# Nanobody design against a GAK system XXXCH domain

The surface covered by the binder is mostly helical, with an adjoining loop, and mixes many acidic side chains with polar and hydrophobic ones. It belongs to a GAK system XXXCH domain-containing protein from Desulfonatronovibrio, and the sequence used may be a single domain.

Target sequence: MDFKTLKSELEKVYANISQQIDNNSMPEVQSLQEFTRLSRMMPMLAEDEWIGEAEDFAHLATQLLQAAKKNDFKTVVQLADSLDDAQRFCHKTFR

Starting nanobody (VHH): QVQLQESGGGLVQAGGSLRLSCAASGNTDSIYVMGWYRQAPGKEREFVAAINSRGSTEYADSVKGRFTISRDNAKNTVYLQMNSLKPEDTAVYYCASGSRRYWGQGTQVTVSS

This is the structural model for those sequences.
């Protein structure tokens, strides 16, 4: 899977998750598992300048999944806010 | 859960400088990115600058080279140093901590020609 394909799939899955959070609904665990899986691929495709940010993004995704499994919606909201802002650093290309 | 306190706005002549501050308090452990947005009269709110917990920064093209965002991790505070100010920089500047619905009250920056 190339970077542009991975980015597109991540954006699609995250948009659905984000919409549910905005509607005050807990996202489905299956969607969060797929989001986490895709997020963990980002460091493998990241350039040196932003590989650390890709790793941070994947860690936040893992925390989001774990908070949802604990039914901790307050933490889910806060992590989604962090992921929204973190995207600026993972969507950035230095090209 | 997170409170943001902005300060440092004001009236300044074109070519001048201002430094904005944003202090975060409350449940700050989950804050990964802090940043600044602005809204000029009659325009939509726009991104200005952001900094992550690693110190990496992002800037809107319109402010690159003139504005510098920095972070004091011990104080949970971010600063926006605004140099070479232009009349088009006139706006209300908002601090954000990643919240989609929680912004500070904003601080007015007015740049006179």
């Amino acid at each position: 899977m190339d970077f542009k394909t991975l980015k597109s799939e991540l954006e699609k899955v995250y948009a659905n998750i984000s919409q549910q959070i905005d509607n005050n609904s807990m996202p489905e665990v299956q969607s969060l598992q797929e989001f986490t899986r895709l997020s963990r691929m980002m460091p493998m495709l990241a350039e040196d300048e932003w590989i650390g940010e890709a790793e941070d993004f994947a860690h936040l995704a893992t925390q989001l999944l774990q908070a949802a499994k604990k039914n901790d919606f307050k933490t889910v909201v806060q992590l989604a806010d962090s992921l929204d802002d973190a995207q600026r650093f993972c969507h950035k290309t230095f090209r | 859960q997170v409170q943001l306190q902005e300060s440092g706005g004001g009236l300044v002549q074109a070519g001048g400088s201002l430094r904005l501050s944003c202090a975060a308090s409350g449940n700050t452990d989950s804050i990964y990115v802090m940043g600044w947005y602005r809204q000029a009269p009659g325009k939509e709110r726009e991104f200005v600058a952001a900094i992550n917990s690693r110190g990496s920064t992002e800037y809107a093209d319109s402010v690159k080279g003139r504005f510098t965002i920095s972070r004091d991790n011990a104080k949970n505070t971010v600063y926006l140093q605004m140099n070479s100010l232009k009349p088009e920089d006139t706006a209300v500047y908002y601090c954000a901590s990643g919240s989609r619905r929680y912004w500070g009250q904003g601080t007015q920056v007015t740049v006179s020609s």

All structures and binding effects here are computed and still await testing at the bench. Numbering is sequential along each chain, without an antibody scheme. Each round modifies the current lead, the best design so far.

## Round 1: S30K and S97I

With S30K in CDR1 and S97I in CDR3, the binder is predicted to roughly match the starting design. The start has no reliable docking position, so there are no earlier contacts to compare. In the variant, Lys30 makes a backbone hydrogen bond to target Ser82, while Ile97 only grazes target Asp85. Neither replacement is kept.

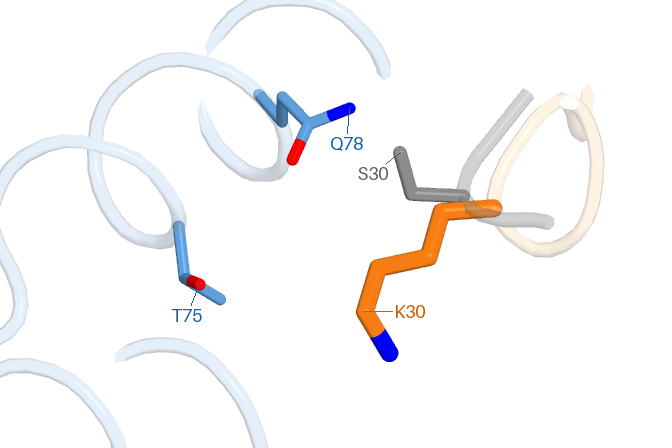
S30K near target Thr75 and Gln78, with the old side chain gray, the new one orange and target residues blue. In every panel, a dashed line is a polar contact in that particular model; a bond that most other predictions lack is treated as absent in the text.

## Round 2: R54T

The computed verdict on R54T in CDR2 is reduced binding. Neither version docks convincingly, so contacts cannot explain this, though losing a positive charge may be unhelpful against an acidic surface. Arg54 stays.

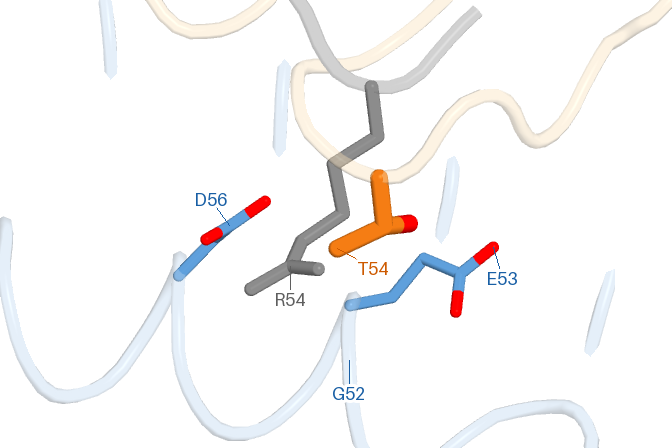
R54T with target Gly52, Glu53 and Asp56.

## Round 3: N52I and G98R

According to the structural model, N52I in CDR2 and G98R in CDR3 together decrease binding. One removes a polar amide and the other adds bulk at a flexible glycine, but placement remains uncertain and neither can be singled out. Both are dropped.

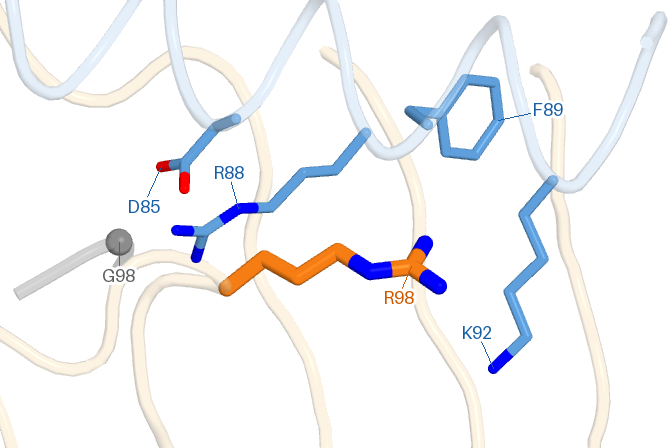
G98R with target Asp85, Arg88, Phe89 and Lys92, the old binder overlaid on the new pose.

## Round 4: R54N and S56A

For the variant with R54N and S56A in CDR2, binding probably deteriorates. There are again no trustworthy contacts. As in round 2, the binder loses Arg54, which fits a role for its charge, although S56A may also contribute. The start remains the current lead.

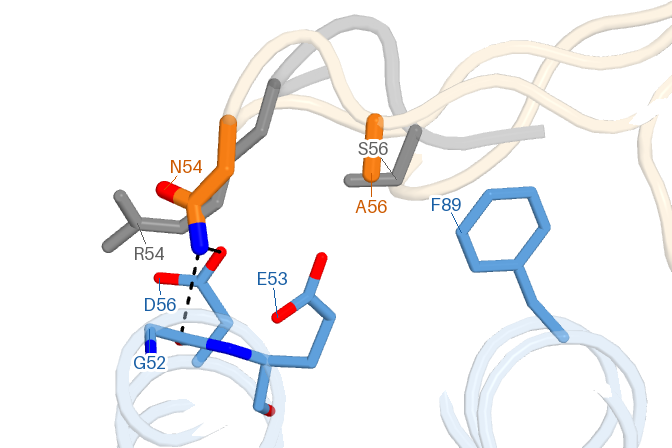
R54N and S56A with target Gly52, Glu53, Asp56 and Phe89.

## Round 5: S30V

With S30V in CDR1, the binder is predicted to outperform the current lead. It now has a defined position, with Val30 resting against target Gln78 and Leu79 and hydrogen bonding through its backbone to target Ser82. Lys30 made that bond too, so the compact hydrophobic side chain is the likelier advantage, though lysine was only tried alongside S97I. S30V is carried forward.

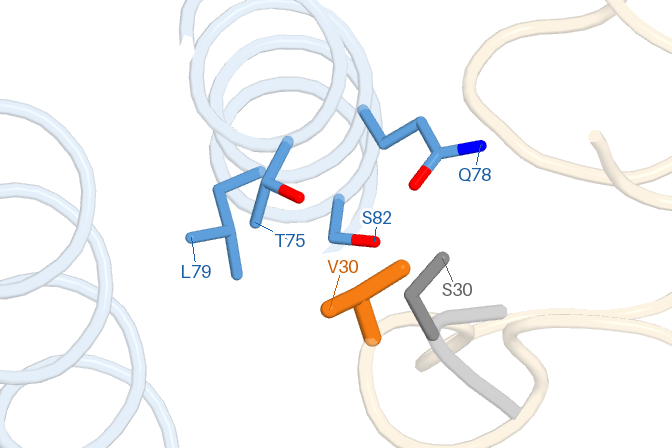
S30V with target Thr75, Gln78, Leu79 and Ser82.

## Round 6: S56R and R101S

The computed verdict on S56R in CDR2 plus R101S in CDR3 is improved binding. Ser56 hydrogen bonds to target Glu53 and touches Phe89. The longer, charged Arg56 keeps the Phe89 contact, forms salt bridges with target Glu49 and Glu53, hydrogen bonds to the Glu49 backbone and lies against Trp50. Binder Arg54 also gains contact with target Glu53.

At binder position 101, serine trades arginine's packing and salt bridge with target Asp81 for a hydrogen bond. The reach of Arg56 into the acidic patch is a plausible cause of the gain, but neither replacement is tested alone. Both are kept.

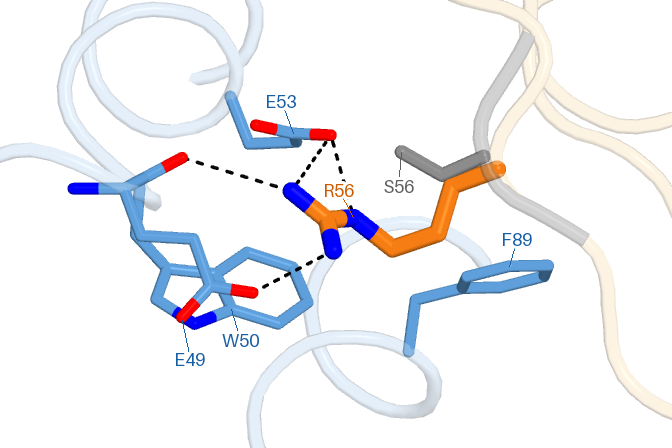
S56R with target Glu49, Trp50, Glu53 and Phe89.

## Round 7: A50I

According to the structural model, A50I in CDR2 decreases binding. Ala50 sits against target Phe89, and isoleucine keeps that contact while also reaching target Arg88. The added contact does not explain the loss, but a branched side chain may fit poorly here. Ala50 stays.

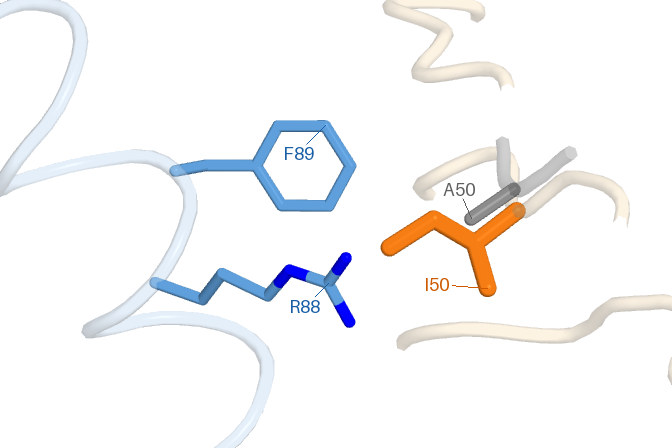
A50I with target Arg88 and Phe89.

## Round 8: R100K

For the R100K variant, binding probably stays about the same. Arg100 in CDR3 forms salt bridges with target Asp22 and Asp84, whereas lysine keeps only the one to Asp84. Retaining the charge seems sufficient in this design. The current lead keeps arginine.

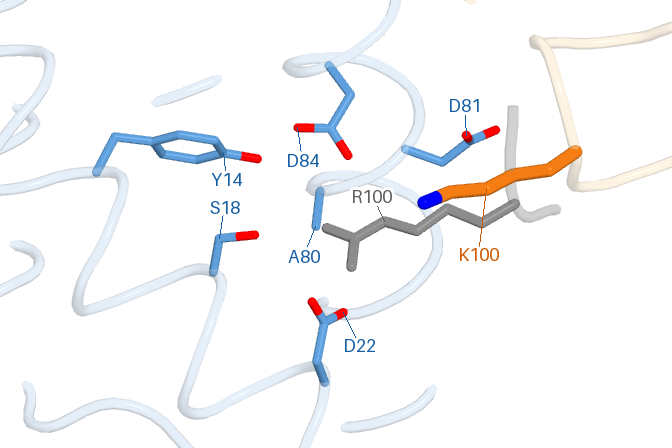
R100K with target Ser18, Asp22, Asp81 and Asp84 among the surrounding residues.

## Round 9: G35N

With G35N in CDR1, the binder is predicted to outperform the current lead. Glycine makes no lasting contact, while the asparagine amide, which can both donate and accept, hydrogen bonds to target Asp85 and Arg88.

Binder Ile31 also gains packing against target Gln78, and Tyr32 and Ser97 gain backbone hydrogen bonds to target Ser82 and Gln78, respectively. Binder Ser99 loses its backbone bond to target Asp85. The gain may therefore reflect better seating of the loops as well as the new side chain. G35N is kept.

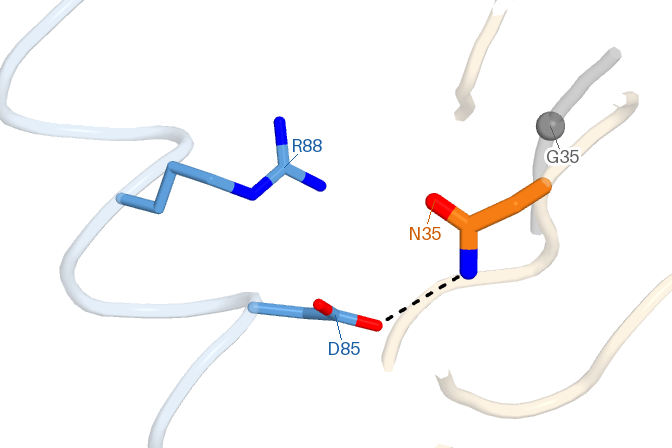
G35N with target Asp85 and Arg88.

## Round 10: Y32R

The computed verdict on Y32R in CDR1 is sharply reduced binding. Tyr32 lies against target Asp56, Leu60, Ser82 and Ala86, with a hydrogen bond to Asp56 and a backbone bond to Ser82. Arginine retains only the Leu60 contact.

Binder Val30 and Ile31 also lose touch with target Gln78, and binder Arg54 loses its packing against target Asp56. New hydrogen bonds from binder Ser53, Gly98 and Tyr102 do not compensate. The site appears to need the ring's broad surface more than another positive charge, and Tyr32 stays.

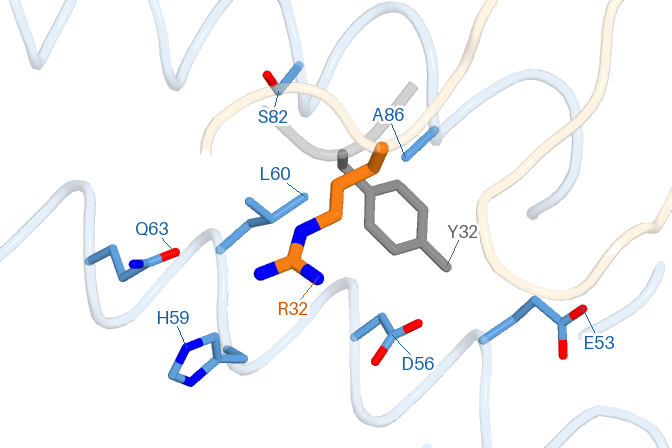
Y32R with target Asp56, Leu60, Ser82 and Ala86 among its neighbors.

## Round 11: Y102K

According to the structural model, Y102K in CDR3 increases binding. Tyr102 rests on target Lys74 and Gln78, while lysine makes no persistent contact. Binder Ser101 also loses its packing against target Gln78 and a hydrogen bond to Asp81. The contacts do not explain the gain, though longer-range attraction to the acidic surface is possible. Y102K joins the current lead.

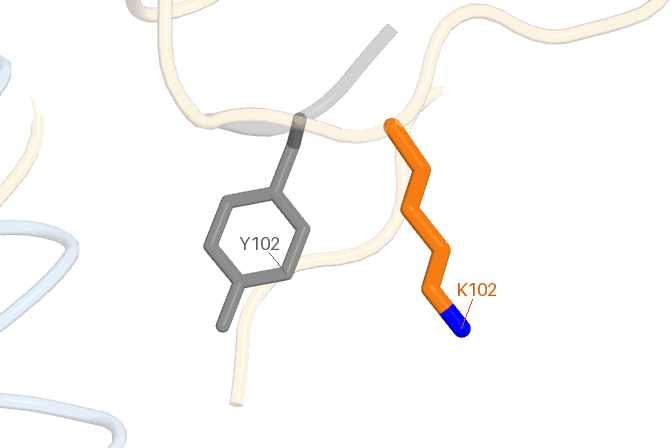
Y102K with the old binder overlaid on the new pose and no target residue near enough to draw.

## Round 12: I31N

For the I31N variant, binding probably deteriorates severely. Ile31 in CDR1 packs against target Gln78, whereas asparagine merely brushes target Ser82. Binder Tyr32 loses its packing and backbone bond with target Ser82, and binder Ser97 its backbone bond to target Gln78. A hydrophobic side chain here may help seat both loops. Ile31 stays.

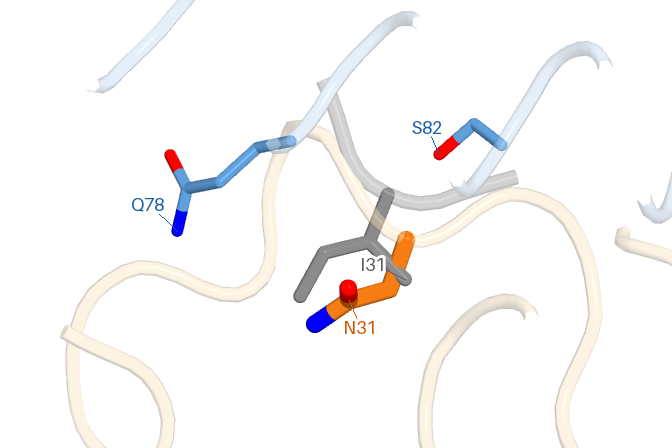
I31N with target Gln78 and Ser82.

## Round 13: I31L and S97A

With I31L in CDR1 and S97A in CDR3, the binder is expected to roughly match the current lead. Leucine preserves the packing against target Gln78, and Ala97 keeps the backbone bond to it while giving up serine's side-chain bond. Binder Tyr32 again loses its contacts with target Ser82, which suggests that this loss alone does not explain round 12. Neither replacement is adopted.

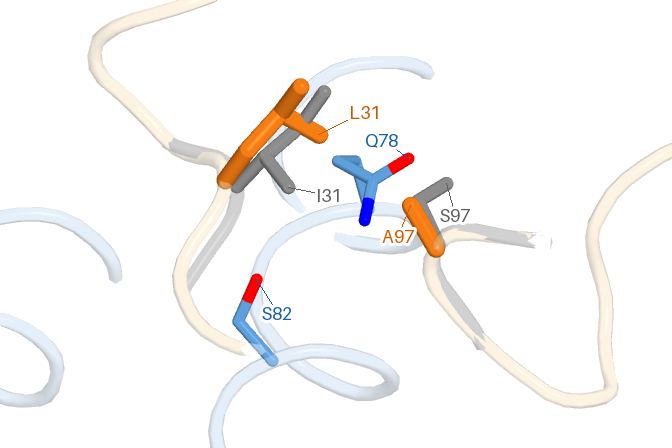
I31L and S97A with target Gln78 and Ser82.

## Round 14: A50T

The computed verdict on A50T in CDR2 is greatly reduced binding. Threonine, like alanine, touches target Phe89. Binder Ile31 loses contact with target Gln78, while binder Ser101 gains hydrogen bonds to target Gln78 and Asp81.

Threonine and isoleucine both branch close to the backbone, so crowding could account for both results at this position. A hydroxyl beside the ring may add a further cost. Ala50 stays.

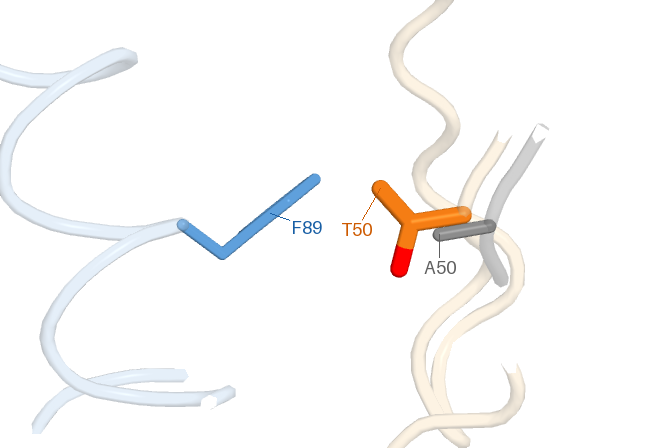
A50T with target Phe89.

## Round 15: R100K

According to the structural model, R100K in this later design decreases binding. Arg100 in CDR3 now forms salt bridges with target Asp22, Asp81 and Asp84, hydrogen bonds to Ser18 and lies against Val77. Of these, lysine keeps only the Asp22 bridge. Both residues pack against target Asp81 and bond to it through the backbone, and binder Ser101 gains a hydrogen bond to it in the variant.

Arginine's broad guanidinium group has more partners than in round 8, which may be why the same replacement now carries a cost. Arg100 stays.

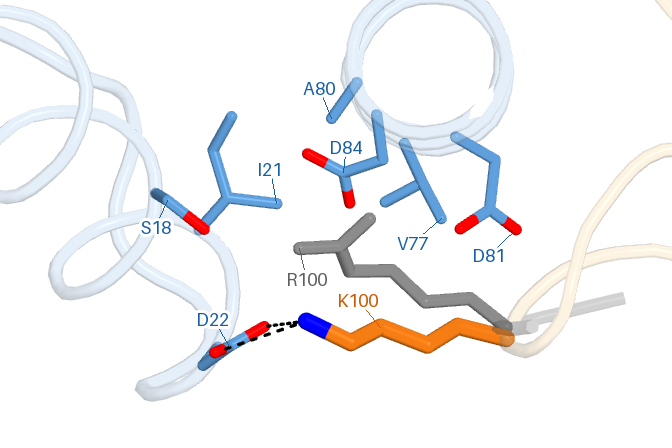
R100K with target Ser18, Asp22, Val77, Asp81 and Asp84 among the residues drawn.

## Round 16: I51T

For the I51T variant, binding probably remains much as it was. Either side chain at this CDR2 position only grazes target Phe89, so the added polarity seems to matter little. The replacement is not kept.

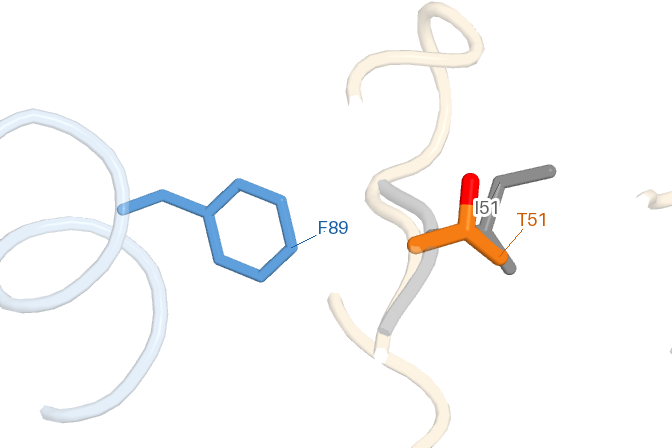
I51T with target Phe89.

## The resulting design

The best design overall comes from round 11 and carries S30V, G35N, S56R, R101S and Y102K. It is predicted to bind far better than the start, with a confidently modelled interface.

Final sequence: QVQLQESGGGLVQAGGSLRLSCAASGNTDVIYVMNWYRQAPGKEREFVAAINSRGRTEYADSVKGRFTISRDNAKNTVYLQMNSLKPEDTAVYYCASGSRSKWGQGTQVTVSS

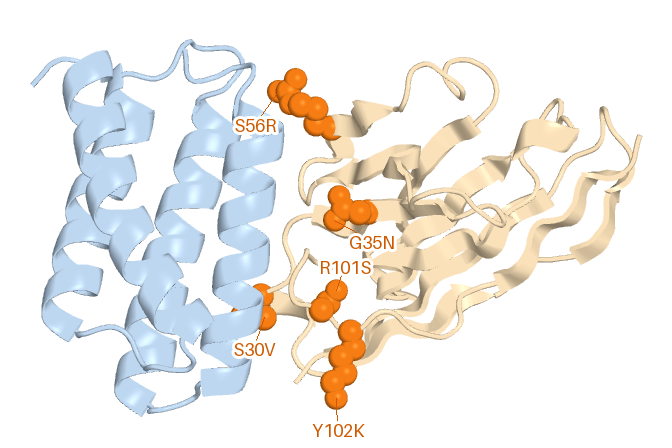
The whole final complex, with the target pale blue, the binder pale orange and side chains that differ from the start as orange spheres.

## What this target wants from a binder

The predictions favor a hydrophobic CDR1 core: valine at binder position 30 against target Gln78 and Leu79, isoleucine or probably leucine at 31 against Gln78, and tyrosine at 32 across Asp56, Leu60, Ser82 and Ala86. Nearby, they favor asparagine at 35, hydrogen bonded to target Asp85, and a small alanine at 50 against target Phe89.

Around this core, the favored design meets acidic patches with arginines. Binder Arg54 pairs with target Asp56, Arg56 with Glu49 and Glu53, and Arg100 with Asp22, Asp81 and Asp84. Lysine at binder position 102 is favored without steady contact, and position 51 tolerates threonine.

The predictions argue against asparagine at binder position 31, arginine at 32, branched side chains at 50, removing the charge at 54, and lysine at 100 once arginine is fully engaged there.